# Shaping a minibinder for an HsdR N-terminal domain

A protein surface that mixes hydrophobic and charged groups poses a double problem: a binder must cover the greasy parts without stranding the charges away from water. The site considered here offered aliphatic and aromatic side chains from a helix and neighbouring strands, interspersed with lysines and glutamates. It belonged to a type I restriction enzyme HsdR N-terminal domain-containing protein from Cyclobacteriaceae, and the binder was a 64-residue minibinder. All structures and changes in binding were computed, and none was confirmed by measurement.

Target sequence: MEKLNLPDCSLKIKNEEGNEFVFDIVRKKYVTLTPEEWVRQHFIHLMINHLSYPKALISLEFPLTYFKSGKRSDILLSDRSGSPFLLIECKAAKVKLGPETIHQISTYNKIIQAPYIAMTNGLKHFIWKFSGEEYQSLKEFPKLG

Starting binder: MLTRAEREALRDLREFLSLAAALEEDGEYDIDSYYDDDDGAWVLYFEDRDGDDDDDYYYIYFYN

The predicted pose of the binder on its target:
């Protein structure tokens, strides 16, 4: 797997029948290891160990039921009142972060209405705060409180 | 005078541009916009500044 611009972490990897799996510490189960999942799991460890976001407030693959699309958000951090706080879209490291990813996360956030959104491919990170009318670019992930 | 649909399209355009400005600031994309009278839409387009892929561009339409 590619070296990322994220803190090193000791991910649990196992092989079964020629397939690789990584342990997801939020969902407490093994999931298929893909380049995108590699980024996502590293980012989850950043959230918990370096950003001090409580694991209990992190939701993965949150369903988006609007228009019965079957689409799901990637990572959602809730605040301590249970409201959406930070919505994160992860891509594989080889994916250049561009307008398609912005379009995707902005569409999701019309539903979720988190005050903060971010996108990452594990090498670059973009973070924004929504003011109610427009987004403001941030250089650091927000503190939960 | 702008209709309700036209005002909503402009609001969505401004909101999206506020996100997309980070890509231009990062130096990977050039962004421009124009109004398409035939389609009744604001059009944003993104040109990838990577010289290896001159055909890569992305369009987003905001219909009114």

Below, residues numbered 96 and higher belong to the target, and lower numbers to the binder. Each mutant was made from, and compared with, the best design so far, called the template.

## 1. L23V/D26N/F46Y

In the binder's helix, Leu23 packed against Gly98, Pro99, Ile102 and Phe126, while Asp26 touched Phe126 and formed a salt bridge with Lys124. Phe46, on the second strand, rested on Pro99.

The mutant was predicted to underperform the template by a wide margin, and no reliable complex emerged. Valine, shorter and less suited to helices than leucine, may have left a gap, although no mutation was tested alone.

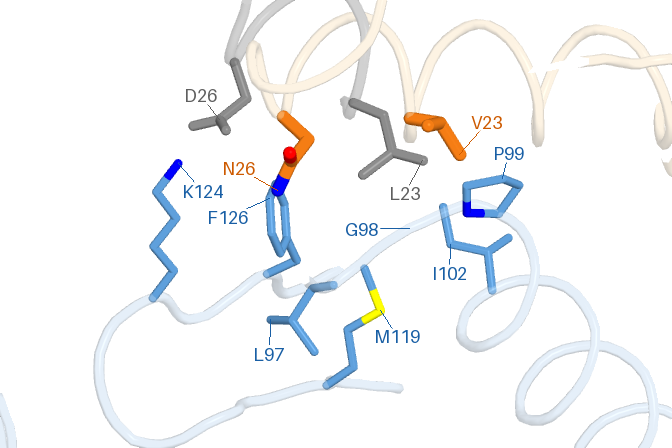
L23V and D26N, overlaid on the template's pose near Ile102, Lys124 and Phe126, with old side chains gray, new ones orange and target residues blue. In every panel, a dashed line is a polar contact in that particular model; only those that persist from model to model count as bonds in the text.

## 2. E15F/F16E/E28D

Helical Glu15 paired with Lys110 and lay against Phe130 and Tyr135. Its neighbour Phe16 touched Ile102 and His103, and Glu28, in a loop, paired with Lys96 and Lys124.

Introduced into the template, these mutations produced a predicted gain in binding, and the mutant became the new template. Phe15 packed against Lys110, Phe130, Glu133 and Tyr135. Glu16 hydrogen-bonded to His103 and touched Ser106, while Asp28 kept the Lys124 salt bridge. The exchange plausibly placed a ring among aromatics and a carboxylate beside polar partners, but the credit belonged to the whole set.

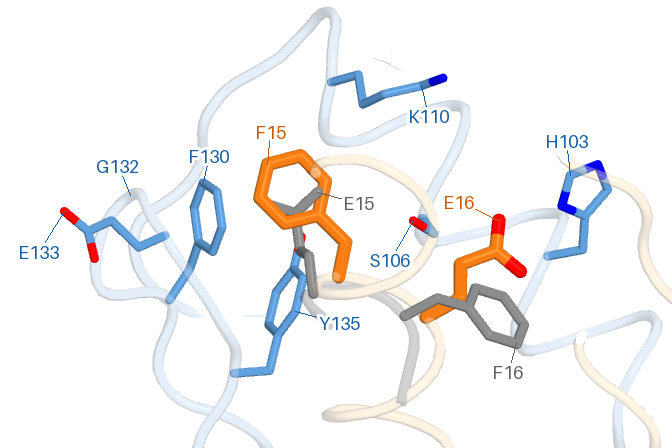
E15F and F16E beside His103, Lys110, Phe130 and Tyr135.

## 3. E16L/L19Y/F46Y

Glu16 bonded to His103, and Phe46 touched Pro99. Leu19, in the helix, sat among Ile102, Ser106, Ile117, Trp128 and Tyr135, with a backbone hydrogen bond to Trp128.

When the set was introduced, predicted binding declined sharply, and the binder could not be placed with confidence. Tyrosine may have crowded the pocket around position 19, and Leu16 had no side-chain group to bond with His103.

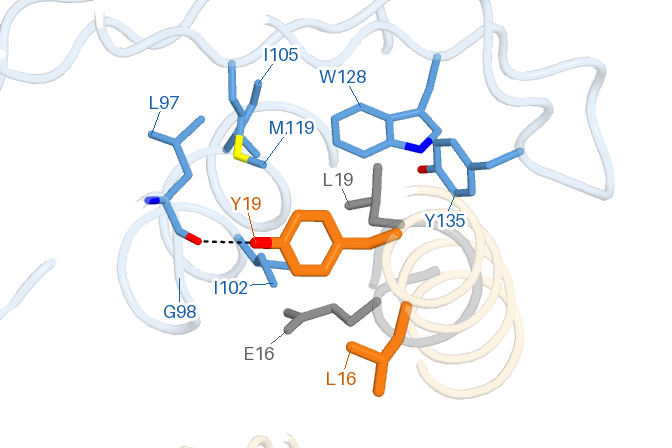
L19Y and E16L near Ile102, Met119 and Trp128.

## 4. F15K/L19A/D28E

Phe15 lay against Lys110, Phe130 and Tyr135, Leu19 occupied the pocket by Trp128, and Asp28 paired with Lys124.

With these mutations present, the binder's hold was predicted to loosen greatly, leaving no dependable model of the complex. Alanine probably underfilled the pocket, and Lys15 would have brought positive charge toward Lys110.

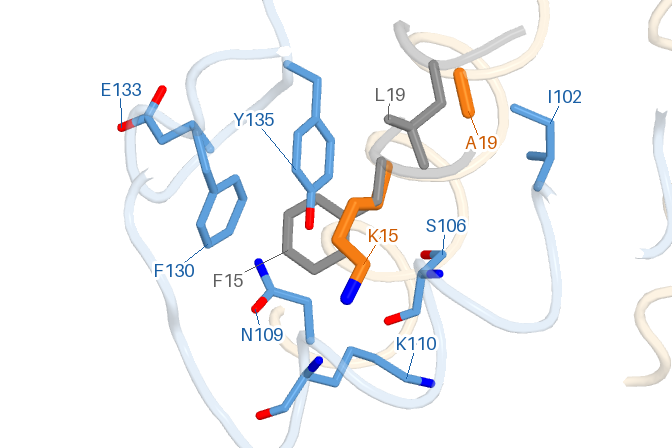
L19A and F15K, overlaid on the template's pose near Ile102, Lys110 and Tyr135.

## 5. E16K/L23R/D26G

Glu16 engaged His103, Leu23 touched Gly98, Ile102 and Phe126, and Asp26 paired with Lys124.

This mutant fell far below the template in predicted binding, and its position on the target was uncertain. Arginine may have forced a charge onto a nonpolar patch, glycine tends to destabilize helices, and all three mutations made the binder more positive opposite a site bearing several lysines.

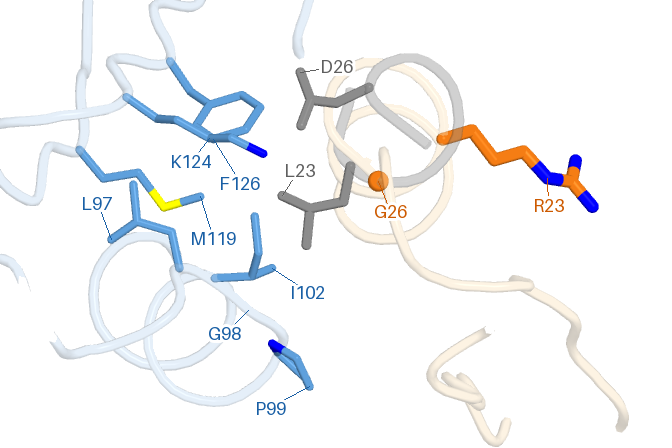
L23R and D26G, overlaid on the template's pose near Ile102, Lys124 and Phe126.

## 6. L19Y/F46L/D48Y

Leu19 filled the pocket by Trp128. On the second strand, Phe46 touched Pro99 and Asp48 paired with Lys96.

Together the mutations produced a large predicted loss, with no convincing bound arrangement. A second loss with Tyr19 strengthened the suspicion of crowding, though removing the charge opposite Lys96 could also have mattered.

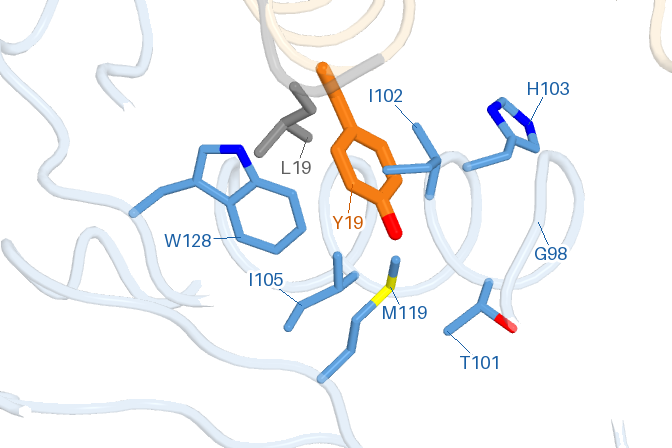
L19Y, overlaid on the template's pose among Ile102, Ile105, Met119 and Trp128.

## 7. F15L/A22M/D26S

Along the helix, Phe15 touched Lys110, Phe130, Glu133 and Tyr135, Ala22 faced Phe126 and Trp128, and Asp26 met Lys124 and Phe126.

When these mutations were introduced, predicted binding dropped steeply. Leu15 touched Glu133, Glu134 and Tyr135, and Met22 kept both aromatic partners. Ser26 made no lasting contact, and Leu23 also lost Phe126. The bulkier methionine may have pushed this end of the helix away from the target.

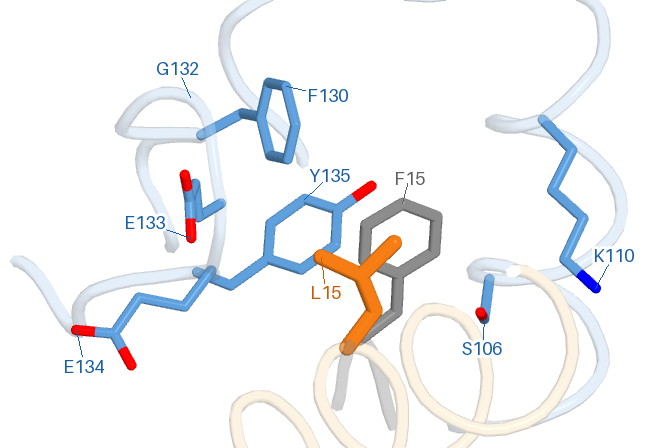
F15L near Lys110, Phe130, Glu133 and Tyr135.

## 8. E16R/L19M/F46L

Glu16 bonded to His103, Leu19 lay between Ile102 and Trp128, and Phe46 covered Pro99.

With this set in place, the predicted hold loosened markedly, and no trustworthy complex remained to inspect. Methionine was a conservative replacement, so the charge reversal at position 16 or the loss of the ring at 46 seemed the likelier cause.

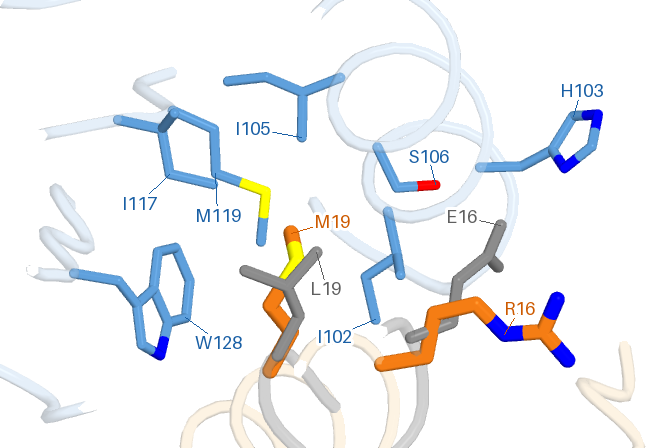
L19M and E16R near Ile102, His103 and Trp128.

## 9. F15Y/A22S/Y29F

Phe15 lay by Phe130 and Tyr135, and Ala22 by Phe126 and Trp128. Tyr29, on the first strand, packed against Lys96, Gly98 and Pro99.

The mutant was predicted to trail the template badly, and its binding mode was unresolved. Each mutation merely added or removed a hydroxyl, and the template's contacts did not explain so large an effect.

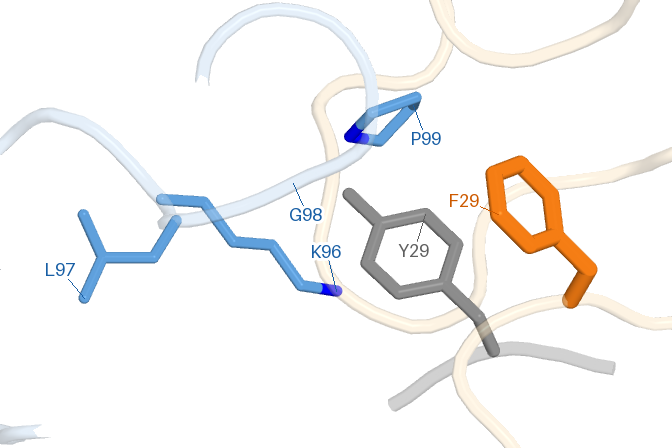
Y29F, overlaid on the template's pose beside Lys96, Gly98 and Pro99.

## 10. L17R/D26N/Y58Q

Helical Leu17 had no persistent target contact, Asp26 met Lys124 and Phe126, and Tyr58, on the third strand, touched Pro99.

These mutations produced a predicted gain and were carried forward as the new template. Arg17 stayed clear of the target, Gln58 still touched Pro99, and Asn26 kept Phe126 but gave up the salt bridge. Elsewhere, Glu16 reached Ile102, Leu23 reached Met119, and Asp28 gained a backbone hydrogen bond with Lys96. The helix may have seated more closely, though the responsible mutation was not isolated. Asn26 now looked an unlikely cause of the first mutant's loss.

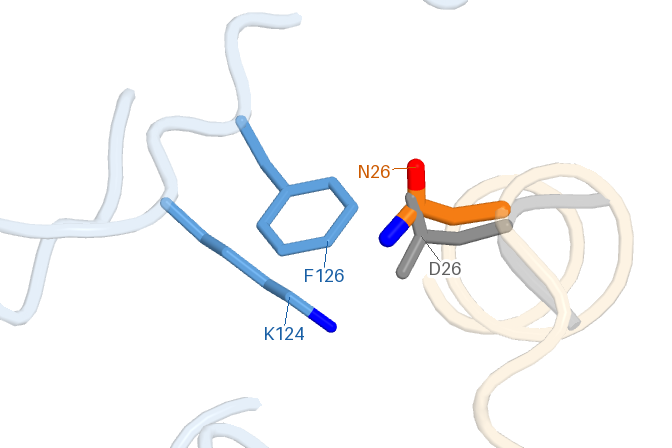
D26N beside Lys124 and Phe126.

## 11. L19I/D28N/Q58I

Leu19 occupied its pocket, Asp28 bonded to Lys96 and paired with Lys124, and Gln58 touched Pro99.

When the set was introduced, predicted binding declined severely. Ile19 and Ile58 kept their predecessors' partners. Asn28 still touched Lys96 but lost the hydrogen bond and the salt bridge, and Leu23 lost Met119. With position 26 already neutral, removing the remaining acid opposite Lys124 was a plausible cause.

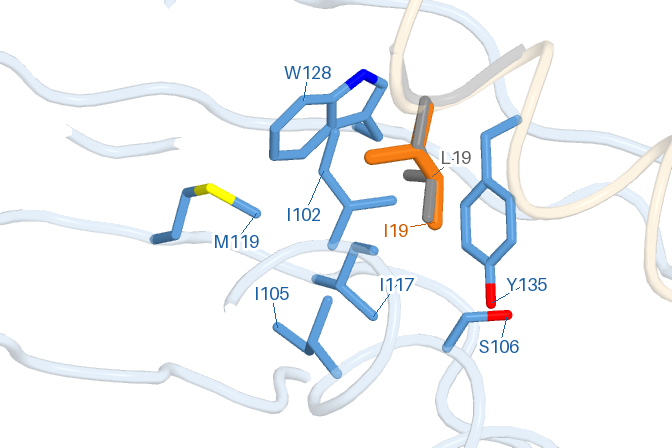
L19I among Ile102, Ile117, Trp128 and Tyr135.

## 12. L19M/A22S/Y57N

Leu19 and Ala22 both touched Trp128, the latter also meeting Phe126. Tyr57, in a loop, had no lasting target contact.

With these mutations present, the binder's grip was predicted to stay about the same, and the template was kept. Met19 retained the hydrophobic partners but lost Ser106 and the backbone bond. Ser22 kept its packing and hydrogen-bonded to Trp128, perhaps compensating, while Asn57 made no contact. Met19 and Ser22 could thus be tolerated, which shifted suspicion in mutants 8 and 9 toward the accompanying mutations.

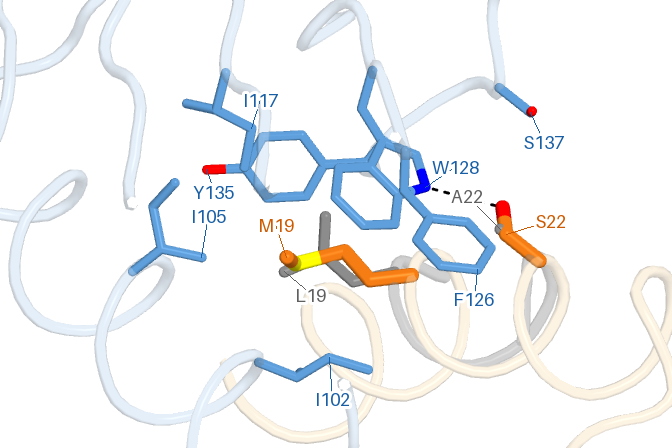
L19M and A22S near Ile102, Phe126 and Trp128.

## 13. L19I/D28E/Q58K

Leu19 sat in the pocket, Asp28 engaged Lys96 and Lys124, and Gln58 lay against Pro99.

The mutant roughly matched the template in predicted binding and did not replace it. Ile19 preserved the pocket contacts, Lys58 touched Pro99, and Glu28 formed salt bridges with both target lysines. Leu23 traded Gly98 and Ile102 for Trp128, and Ala22 lost Phe126. Since mutant 11 also carried Ile19, its loss probably arose from Asn28 or Ile58.

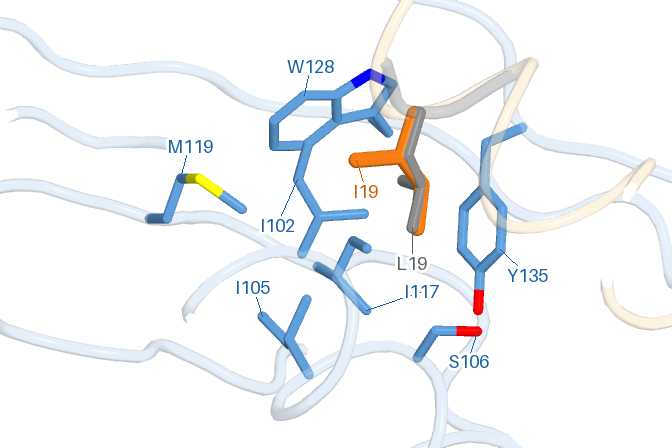
L19I surrounded by Ile102, Ser106, Trp128 and Tyr135.

## 14. E16D/L19G/Q58E

Glu16 touched Ile102 and Ser106 and bonded to His103, Leu19 filled the pocket, and Gln58 met Pro99.

The mutations produced a heavy predicted loss, and no credible complex formed. Glycine probably emptied the pocket and weakened the helix, while the shorter Asp16 may have fallen short of His103.

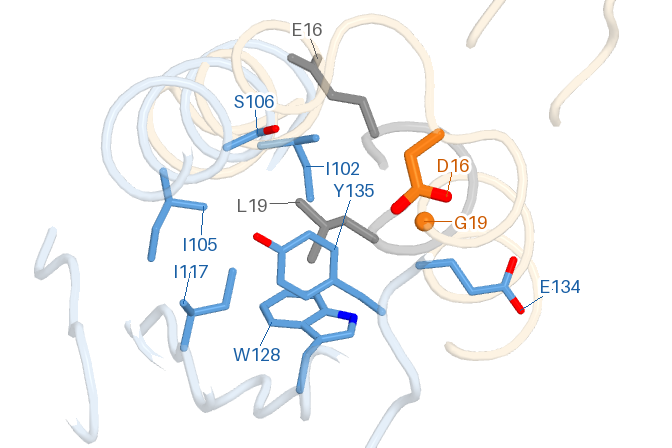
L19G and E16D, overlaid on the template's pose near Ile102, Ser106 and Trp128.

## 15. N26A/D28A/F46N

Asn26 rested on Phe126, Asp28 engaged Lys96 and Lys124, and Phe46 covered Pro99.

When these were replaced, predicted binding fell drastically, and the binder's placement became unreliable. The loss was consistent with a need for an acid at 28, although asparagine at 46 may also have disturbed the binder's own packing.

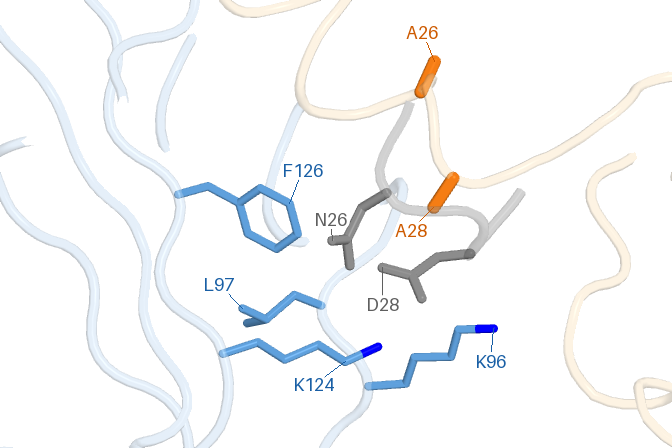
D28A and N26A, overlaid on the template's pose near Lys96, Lys124 and Phe126.

## 16. F15L/E16H/D52E

Phe15 touched Lys110, Phe130, Glu133 and Tyr135, and Glu16 bonded to His103. Asp52, in a loop, had no steady partner on the target.

With this set present, the predicted hold was essentially unchanged, and the template stood. Leu15 touched only Tyr135, His16 preserved the His103 hydrogen bond, and Glu52 made no contact. Binder Arg11 no longer lay close to the like-charged Lys110, possibly offsetting the lost packing. The tolerance of Leu15 pointed to Met22 or Ser26 as the problem in mutant 7.

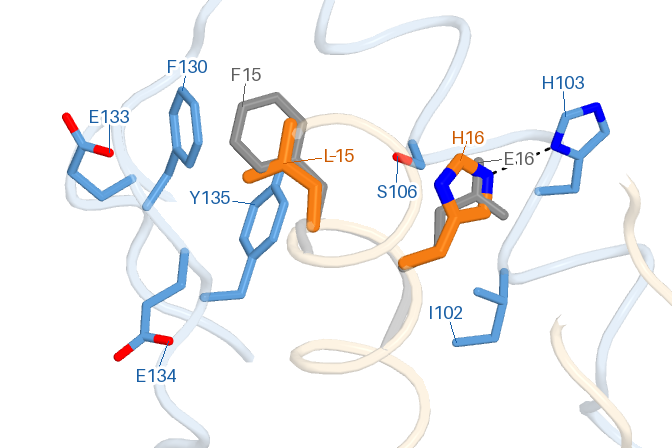
F15L and E16H near His103, Phe130 and Tyr135.

## What the predictions favored

The best design was mutant 10, carrying E15F/F16E/L17R/D26N/E28D/Y58Q relative to the start. It was predicted to bind far better than the starting binder, with a confidently modelled interface.

Final binder: MLTRAEREALRDLRFERSLAAALEENGDYDIDSYYDDDDGAWVLYFEDRDGDDDDDYQYIYFYN

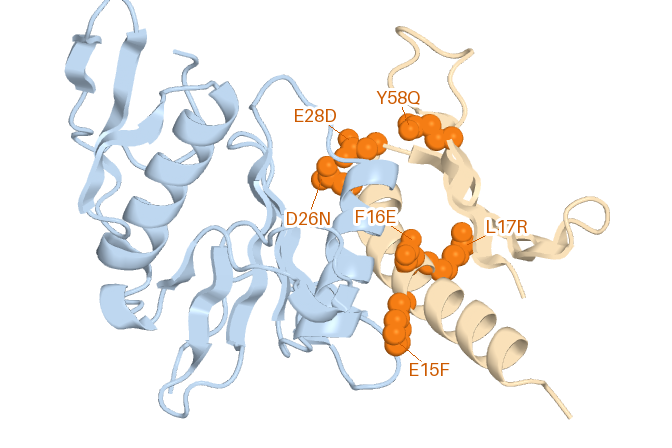
The final complex, with the target pale blue, the binder pale orange and side chains that differed from the start as orange spheres.

The binder's helix carried most of the interface. At position 19, the predictions favored a medium-sized hydrophobic side chain between Ile102 and Trp128: leucine, with isoleucine or methionine tolerated. They also favored leucine at 23, a small residue at 22, phenylalanine or leucine at 15 against Tyr135, and a hydrogen-bonding glutamate or histidine at 16 facing His103.

Around this core, the favored designs placed acids opposite the target's lysines, with Asp12 at Lys110, Asp48 and Asp50 at Lys96, and aspartate or glutamate at 28 for Lys124. Position 26 could be a neutral asparagine resting on Phe126, while Tyr29 and Phe46 covered Pro99.

The predictions disfavored tyrosine, alanine or glycine at 19, lysine or arginine at 15, 16 or 23, a neutral residue at 28, and the tested replacements of Leu23 and Phe46. Because mutations always came in groups, these cautions remained inferences from shared patterns.